The target was a bacterial TetR family transcriptional regulator, with this sequence: MADSDSRTLMLVGAINAFREHGIATTSLTEIVERSGAPRGSVYHYFPEGKGQLAGEAVAYFGRGVSAAISSMIAQSSPPEIIDAVVTIFRNSLVESDFTSSCPVAAAAVEGASTPAALTAAGESFTSWESLLTSFFWQQGQPSETAAQWATVVIASIEGATLMAKAQHTTAPLDRIGAHLKALVSAPS

The starting antibody Fv, numbered sequentially along each chain, was: VH: EVQLQQSGAELVRPGASVKLSCKASGYIFTVNDMHWVKQTPVHGLEWIGAIDPESGETVYNQKFKGKATLTADISSTTAYMELRSLTSEDSAVYFCISQHYILPFDYWGQGTTLTVSS VL: DIVMTQSPSSLAVSAGEKVTLSCKSSQSLLHELFGLRLLAWYQQKPGLSPTLLIYWASNRASGVPDRFTGSGSGTDFTLTITSVQAEDLAVYYCKQFLDGLTFGGGTKLEIK

Folding the sequences together gives this model.
């Protein structure tokens, strides 16, 4: 229990640092400070150091998003899912004054120097695509169209979030949200 | 359409027990926690506790431990709250609330009025 | 236990006036994994169940008029109604849903 709490605090601290300024610029000292975990406990929980921690943090975040997508699928229509996901990213941007980004995307962009984080990012995107593909297929889309829609949704929201962050406005994300809602509302 | 349909008004004597029900429809019952809330003019809205329908795990407000017992039946998509050793202070309107732990899906029952009177 | 403190307890204003309601939590309502503030505002009209106005501190629920605005930072949250209308007669509650559900004491809004 206590060991699990400290380990989880470090994972969350790492996620928050990565979404703000990336993996390469994040030190183990910063993660400990953000997490509130005891100094000196890093190598107890993560014997292989920052690479291990980064991979596990990205995987932890990716599983959290997969669980949220599963819950949304269970009680929402396709356009409602688009609204919910866009709102989550929109709020994260606004609340951070446009400094925050998706930690899975961060791992994908700079993960060559952190192979475990890149692997976790790939597995996260695969999981998200599989969930959305199954959902659109159950909603009546042919399997190839369902997969295309899943990729377009994820890629567009991620890309629009990067644009919104760089442009210091939610406008790209709002435009993509409107278009994605129109896409997923079309008859099969 | 999501609906939480609560059982009808209850008039009971002090010392008795009562079991209130909350029937859910229009969504997958196990994706949200079911919460129960007491409303009185004096104390406003007070959280009683919650149940995870899938696991059966419960969490209670300390004030209501020993007073309330929460259960859920997945097959009937119905949550229950039993209140025991009733006193006049238990007279209130009770709501069930379907709430996801982070998502904006938040559904309220219509409320059940409980009157405890000698 | 997260304590929610709401003020004022009541107020009366004329139609068209701006009102601001305050809600303070005893600790941060930030869900650290997703970066969402798990605070909601509700309107309860007499004899009815509460209805959702604002979720995640600042997002209007579907069908809620633009005159309702939620905002806040840290542990301090506000609900602003920019041009109060007669139909806004209600009790307003804030609610946290980070750890259990706890509610503010409510604000009774009356329209002169």
């Amino acid at each position: 229990m206590a060991d699990s709490d400290s380990r989880t605090l470090m994972l969350v601290g790492a996620i928050n640092a990565f979404r703000e300024h990336g993996i390469a610029t994040t030190s183990l000292t910063e993660i400990v400070e953000r997490s509130g975990a005891p100094r000196g406990s890093v190598y107890h929980y993560f014997p292989e150091g920052k690479g291990q921690l980064a991979g596990e943090a990205v995987a932890y975040f990716g599983r959290g998003v997969s669980a949220a997508i599963s819950s949304m699928i269970a009680q929402s229509s396709p356009p409602e899912i688009i609204d919910a996901v866009v709102t989550i990213f929109r709020n994260s941007l606004v609340e951070s004054d446009f400094t925050s980004s998706c930690p899975v995307a961060a791992a994908a962009v700079e993960g060559a120097s952190t192979p475990a984080a890149l692997t976790a990012a790939g597995e996260s995107f695969t999981s998200w695509e599989s969930l959305l593909t199954s959902f659109f297929w159950q909603q009546g889309q042919p399997s190839e169209t369902a997969a295309q829609w899943a990729t377009v949704v994820i890629a567009s929201i991620e890309g629009a979030t990067l644009m919104a962050k760089a442009q210091h406005t939610t406008a790209p994300l709002d435009r993509i949200g409107a278009h994605l809602k129109a896409l997923v509302s079309a008859p099969s | 359409e999501v609906q939480l349909q609560q059982s009808g008004a209850e008039l009971v004597r002090p010392g008795a027990s009562v079991k209130l029900s909350c029937k859910a429809s229009g969504y997958i019952f196990t994706v949200n926690d079911m919460h129960w809330v007491k409303q009185t003019p004096v104390h406003g809205l007070e959280w009683i506790g919650a149940i995870d329908p899938e696991s059966g795990e419960t969490v209670y407000n300390q004030k209501f431990k020993g007073k309330a017992t929460l259960t859920a039946d997945i097959s009937s998509t119905t949550a229950y709250m039993e209140l025991r050793s009733l006193t006049s202070e238990d007279s209130a309107v009770y709501f069930c609330i379907s709430q996801h732990y982070i998502l904006p899906f938040d559904y309220w029952g219509q409320g059940t009025t409980l009157t405890v009177s000698s | 236990d997260i304590v929610m403190t709401q003020s004022p307890s009541s107020l009366a204003v004329s139609a068209g006036e701006k009102v601001t309601l305050s809600c303070k939590s005893s600790q941060s309502l930030l869900h650290e994994l997703f970066g969402l503030r798990l605070l909601a505002w509700y309107q309860q009209k007499p004899g009815l169940s509460p209805t959702l106005l604002i979720y995640w501190a600042s997002n209007r629920a579907s069908g809620v008029p633009d005159r309702f605005t939620g905002s806040g930072s840290g542990t301090d949250f506000t609900l602003t109604i920019t041009s109060v209308q007669a139909e806004d007669l209600a009790v307003y509650y804030c609610k946290q849903f980070l750890d259990g559900l706890t509610f503010g004491g409510g604000t009774k809004l009356e329209i002169k």

All structures and binding effects described here were predicted by a model, and none should be taken as an experimental finding.

When the first step introduced N to H at position 32 of VH, in CDR-H1, the prediction was looser binding. The asparagine had hydrogen-bonded to Q75, in a loop of the target. Histidine kept that bond and added one to target S71, and new bonds formed from VH Y107 to target Q75 and from the VL E32 backbone to target N16. However, VH H100 lost its hydrogen bond and packing with S71, and VH V31 shifted from target A74 to S71. The larger ring may have disturbed its neighbours more than the new bonds could repay. The starting design remained the parent sequence.

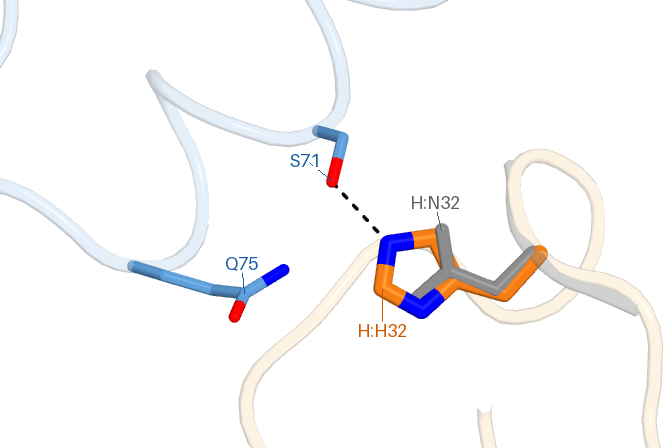
N to H at VH position 32 beside target S71 and Q75, with the old side chain in gray, the new one in orange and target residues in blue. These views use one predicted model apiece and draw its polar contacts as dashes; only those that persist from model to model count as bonds in the text.

Following N to G at the same VH position, the target was predicted to be bound less well than by the parent sequence. Glycine has no side chain to reach target Q75, and it made no lasting contact. Together with the histidine result, this suggested that the site suited a compact polar side chain. The asparagine was retained.

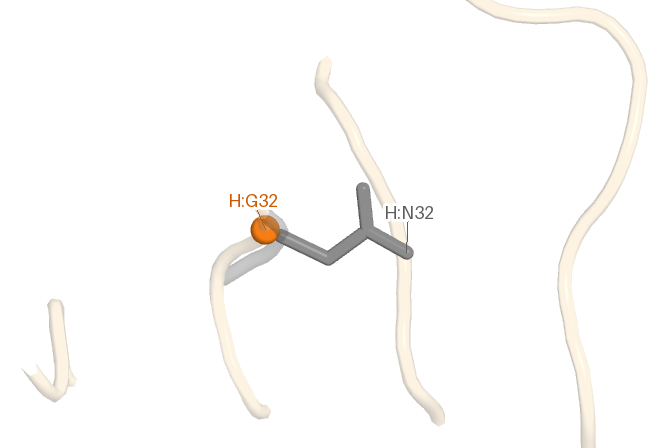
N to G at VH position 32, with no target residue near enough to be drawn.

With L to S swapped in at position 33 of VL, in CDR-L1, the Fv ended up a far weaker binder in the prediction. The leucine had rested against Y60 and F61 on a target helix, while its backbone hydrogen-bonded to target R19. The serine variant could not be placed reliably on the target, so its contacts could not be read. A small polar side chain probably left the aromatic patch uncovered and deprived the loop of an anchor. The swap was dropped.

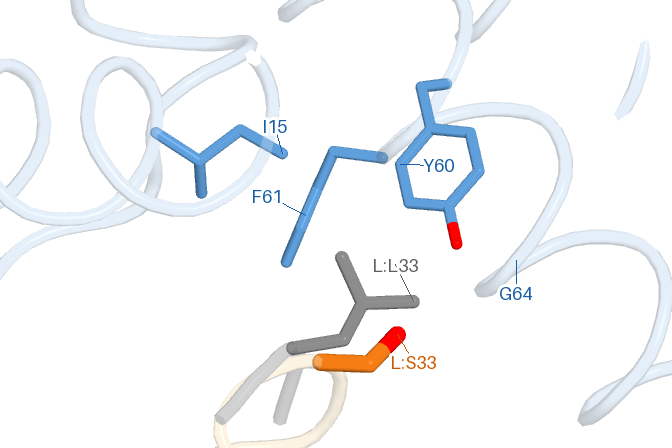
L to S at VL position 33, overlaid on the earlier pose near target I15, Y60, F61 and G64.

The next step combined V to L at position 31 of VH with L to I at position 33 of VL, and predicted binding showed a large loss relative to the parent sequence. VH V31 had lain against target A74, and VL L33 against target Y60 and F61. Again the model found no dependable binding arrangement. Isoleucine is as hydrophobic as leucine but branches closer to the backbone, which may have fitted the patch poorly, although the longer VH side chain could also have been responsible. Neither swap was kept.

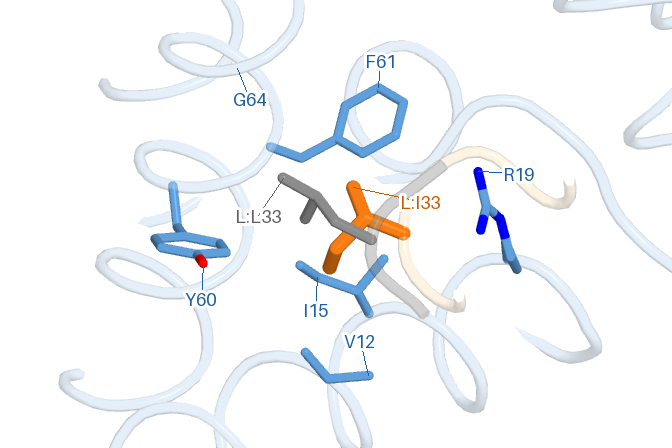
L to I at VL position 33, with target residues including I15, R19, Y60 and F61.

Carrying I to A at position 28 of VH and L to Y at position 33 of VL, the Fv was predicted to bind far worse than the parent sequence. Its position on the target was too uncertain to assign contacts. Alanine would offer target A74 less surface than VH I28 had, and tyrosine might have been too bulky for the leucine's place beside target Y60 and F61. The two effects could not be separated, and both swaps were discarded.

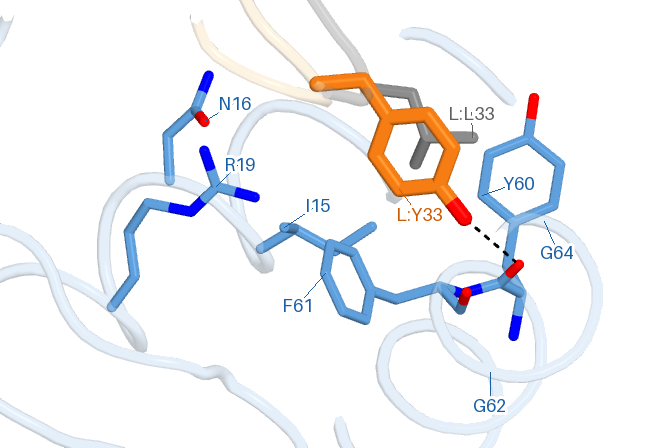
L to Y at VL position 33, with target residues including N16, R19, Y60 and F61.

Once E to L at position 32 of VL was in the sequence, predicted affinity was higher. The glutamate had only grazed target V12 and N16. With leucine, the backbone at this position hydrogen-bonded to N16, while VL F34 gained contact with target F61 and VH L103 with target A68. A backbone bond does not require leucine, so the benefit was probably indirect: removing a charge beside a partly hydrophobic surface may have let CDR-L1 settle more closely. This variant became the parent sequence.

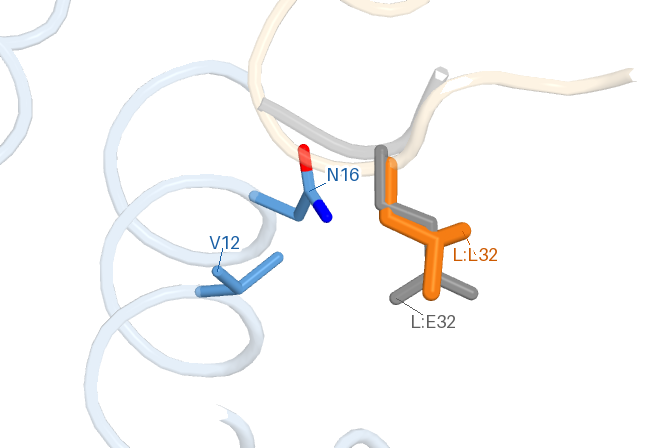
E to L at VL position 32, beside target V12 and N16.

When G to N at position 35 and R to N at position 37 were introduced together in VL, the model predicted tighter binding. The glycine had made only glancing contact with target R19 and E95, whereas VL N35 hydrogen-bonded to target S92 and lay against both S92 and E95. At position 37, the arginine's salt bridge and packing with E95 gave way to a hydrogen bond. VL L30 also came against E95, and the framework residue VL S73 hydrogen-bonded to it. A network of short, neutral polar groups appeared to suit this helix, although neither swap could be credited alone. Both were carried forward.

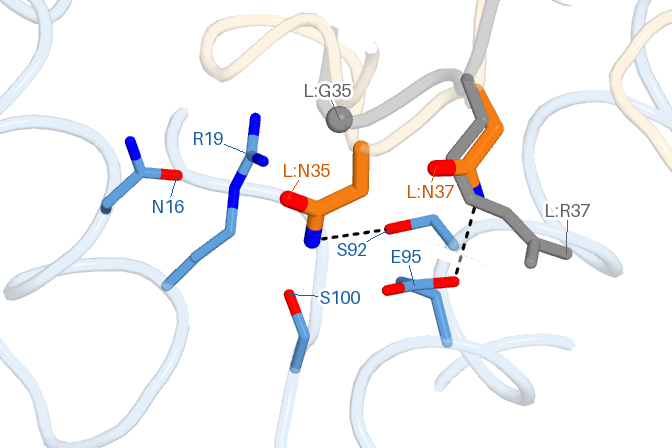
G to N at VL position 35 and R to N at VL position 37, with target residues including R19, S92 and E95.

Following L to F at position 103 and F to N at position 105 of VH, both in CDR-H3, the target was predicted to be bound far less well than by the parent sequence. VH F103 kept the leucine's contacts with target A68 and M72 and also reached target I88. VH N105, however, only brushed target Q75 and S76, where phenylalanine had packed against M72 and Q75. VL F34 also lost contact with target F61. Loss of the ring over the methionine was a plausible cause, but crowding by the new ring at position 103 could not be excluded. The pair was rejected.

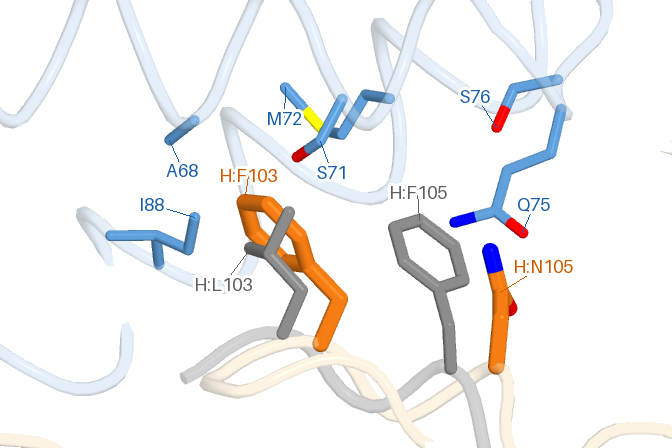
L to F at VH position 103 and F to N at VH position 105, with target residues including A68, M72, Q75 and I88.

With H to Y swapped in at position 31 of VL, the Fv ended up a stronger predicted binder. Neither residue made a persistent contact with the target. Elsewhere, VL N59 gained packing against target T87, and VL L33 lost a contact with target I15. These changes did not explain the gain, though an effect on the shape of CDR-L1 was possible. The tyrosine joined the parent sequence.

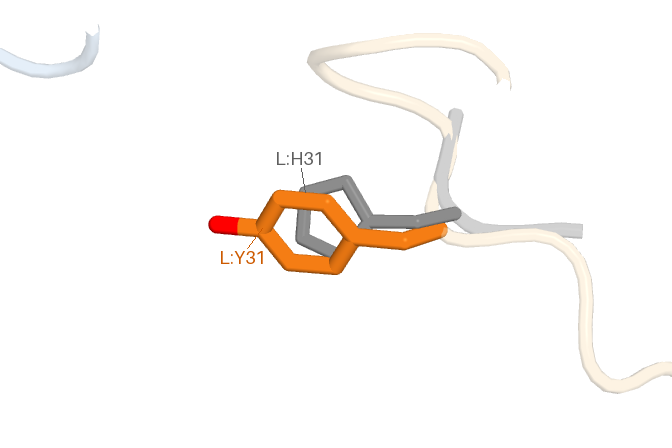
H to Y at VL position 31, with no target residue within drawing range.

For the variant with Y to R at position 107 of VH, predicted binding was roughly at parity with the parent sequence. The tyrosine had only skimmed target Q75, and the arginine made no stable contact. This CDR-H3 position seemed too peripheral for the added charge to matter, and the tyrosine stayed.

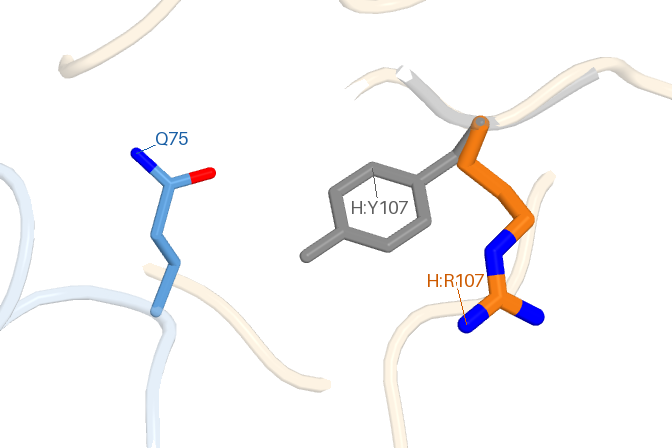
Y to R at VH position 107, near target Q75.

Carrying N to Q at position 35 of VL, the Fv was predicted to bind much like the parent sequence. The asparagine had by now been hydrogen-bonding to target R19 as well as S92. Glutamine kept the S92 bond and the packing against target S92 and E95, leaned on R19 instead of bonding to it, and reached target S100 with a new hydrogen bond. The longer amide apparently traded one polar partner for another, and it was not adopted.

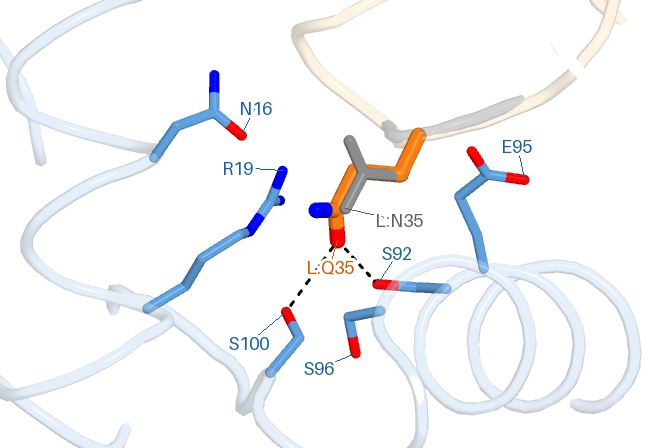
N to Q at VL position 35, with target residues including R19, S92, E95 and S100.

Once L to K at position 33 of VL was in the sequence, predicted affinity was lower. Lysine preserved the backbone bond to target R19 and the contact with Y60, but not the contact with F61. Across the interface, VH Y27 came away from target Q75, and VH I28 lost a backbone-to-backbone hydrogen bond with target A74. Lysine's hydrocarbon stem may have partly stood in for leucine, which would explain a milder loss than with serine, but its charged tip was a poor match for a hydrophobic patch next to an arginine. The leucine was retained.

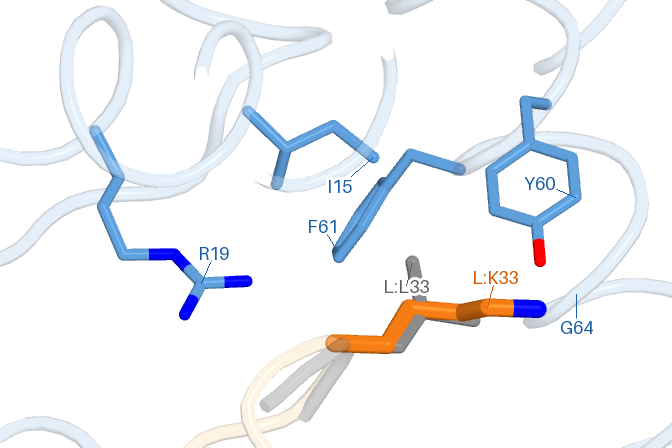
L to K at VL position 33, with target residues including R19, Y60 and F61.

When L to W was introduced at position 30 of VL, the prediction was looser binding. Tryptophan lay against target E95 as leucine had, but VL N35 lost its packing with E95 and VL N37 lost its hydrogen bond to it. VH F105 gained a contact with target S76. The bulky indole probably disrupted the arrangement around the glutamate, and the swap was set aside.

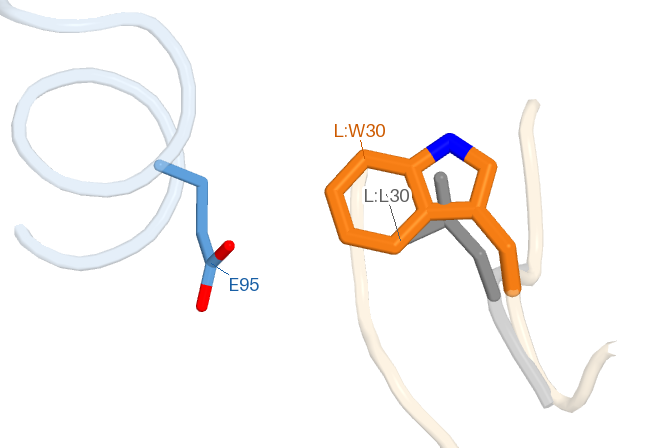
L to W at VL position 30, beside target E95.

Following Y to E at position 101 of VH, in CDR-H3, the target was predicted to be bound about as well as by the parent sequence. The tyrosine had made only marginal contact with target A67, and glutamate found no steady partner. The hydrogen bond from VL N35 to target R19 was also lost, with no evident cost. The parent sequence was unchanged.

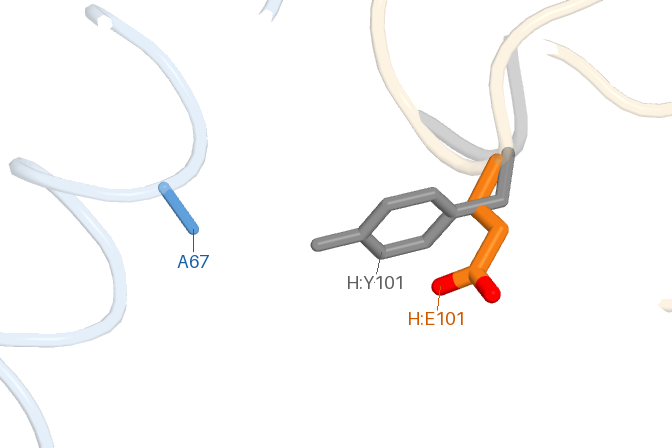
Y to E at VH position 101, near target A67.

With Y to D swapped in at the same VH position, the Fv again ended up with predicted binding close to that of the parent sequence. Aspartate gave up the light touch on target A67 and made no lasting contact of its own. The tolerance of both acidic residues suggested that this side chain contributed little to the interface. The swap was not carried forward.

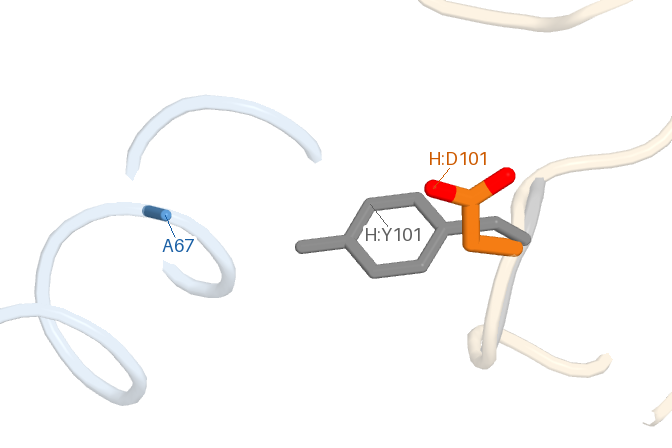
Y to D at VH position 101, near target A67.

For the variant combining F to H at position 105 of VH with L to G at position 36 of VL, predicted binding showed a loss relative to the parent sequence. VH F105 had covered target M72 and Q75, and VL L36 had rested on target I88 and N91. Neither replacement held a contact. VL W56 gained packing against N91, while VL N59 lost its packing against target T87. The removal of hydrophobic surface at both sites was the likely cause, though the share of each was unknown. Neither swap was kept.

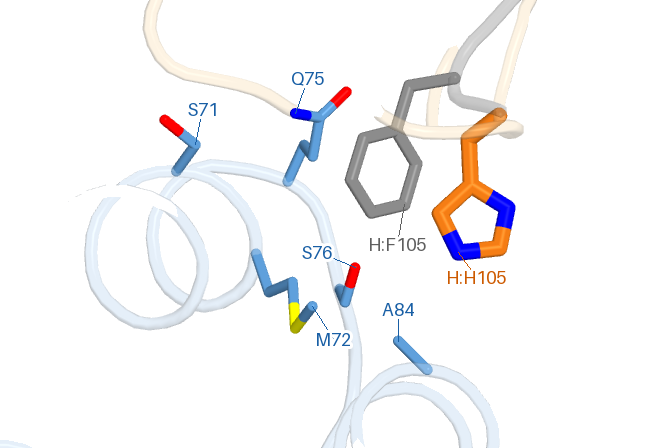
F to H at VH position 105, with target residues including M72, Q75 and A84.

The best design overall carried four swaps, all in CDR-L1 of VL: H to Y at position 31, E to L at position 32, G to N at position 35 and R to N at position 37. It was predicted to bind far better than the starting design, with a confidently modelled interface. Its sequence was: VH: EVQLQQSGAELVRPGASVKLSCKASGYIFTVNDMHWVKQTPVHGLEWIGAIDPESGETVYNQKFKGKATLTADISSTTAYMELRSLTSEDSAVYFCISQHYILPFDYWGQGTTLTVSS VL: DIVMTQSPSSLAVSAGEKVTLSCKSSQSLLYLLFNLNLLAWYQQKPGLSPTLLIYWASNRASGVPDRFTGSGSGTDFTLTITSVQAEDLAVYYCKQFLDGLTFGGGTKLEIK

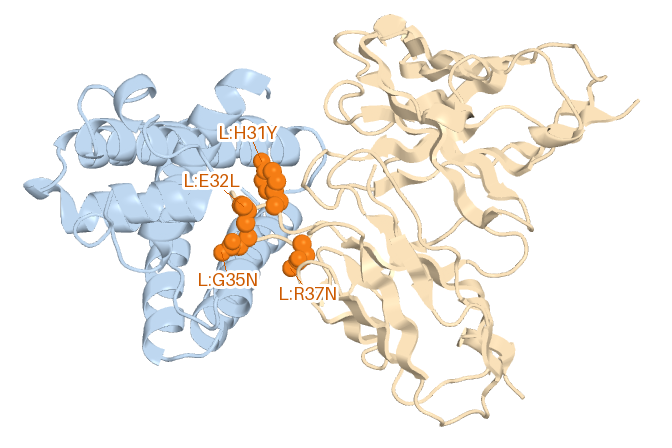
The whole final complex, with the target in pale blue, the binder in pale orange and the side chains that differ from the start as orange spheres.

Against this target, the predictions favored hydrophobic cover of the helical surface, flanked by compact polar side chains. Leucine at VL position 33 was preferred against target Y60 and F61, with VL F34 beside it covering target F61, G64, V65 and I88. VL L36 and W56 also met I88, and VL N59 hydrogen-bonded to target N91. Leucine was favored over glutamate at VL position 32, whose backbone joined that of L33 in bonding to target R19 in the final model. Tyrosine was favored at VL position 31, without any direct contact. Around target S92 and E95, the predictions favored an amide at VL position 35, either asparagine or glutamine, in combination with asparagine at 37, and leucine rather than tryptophan at 30.

On VH, asparagine was preferred at position 32 for its bond to target Q75. H100 bonded to target S71, I28 and V31 lay against target A74, and L103 and F105 covered target M72, although none of these was varied alone. VH positions 101 and 107 tolerated the charged residues tried, with no predicted benefit. The changes to avoid, on these predictions, were polar or charged replacements for VL L33, a larger or absent side chain at VH position 32, and added bulk beside target E95. Every paired swap that removed VL L33 or VH F105 was also disfavored.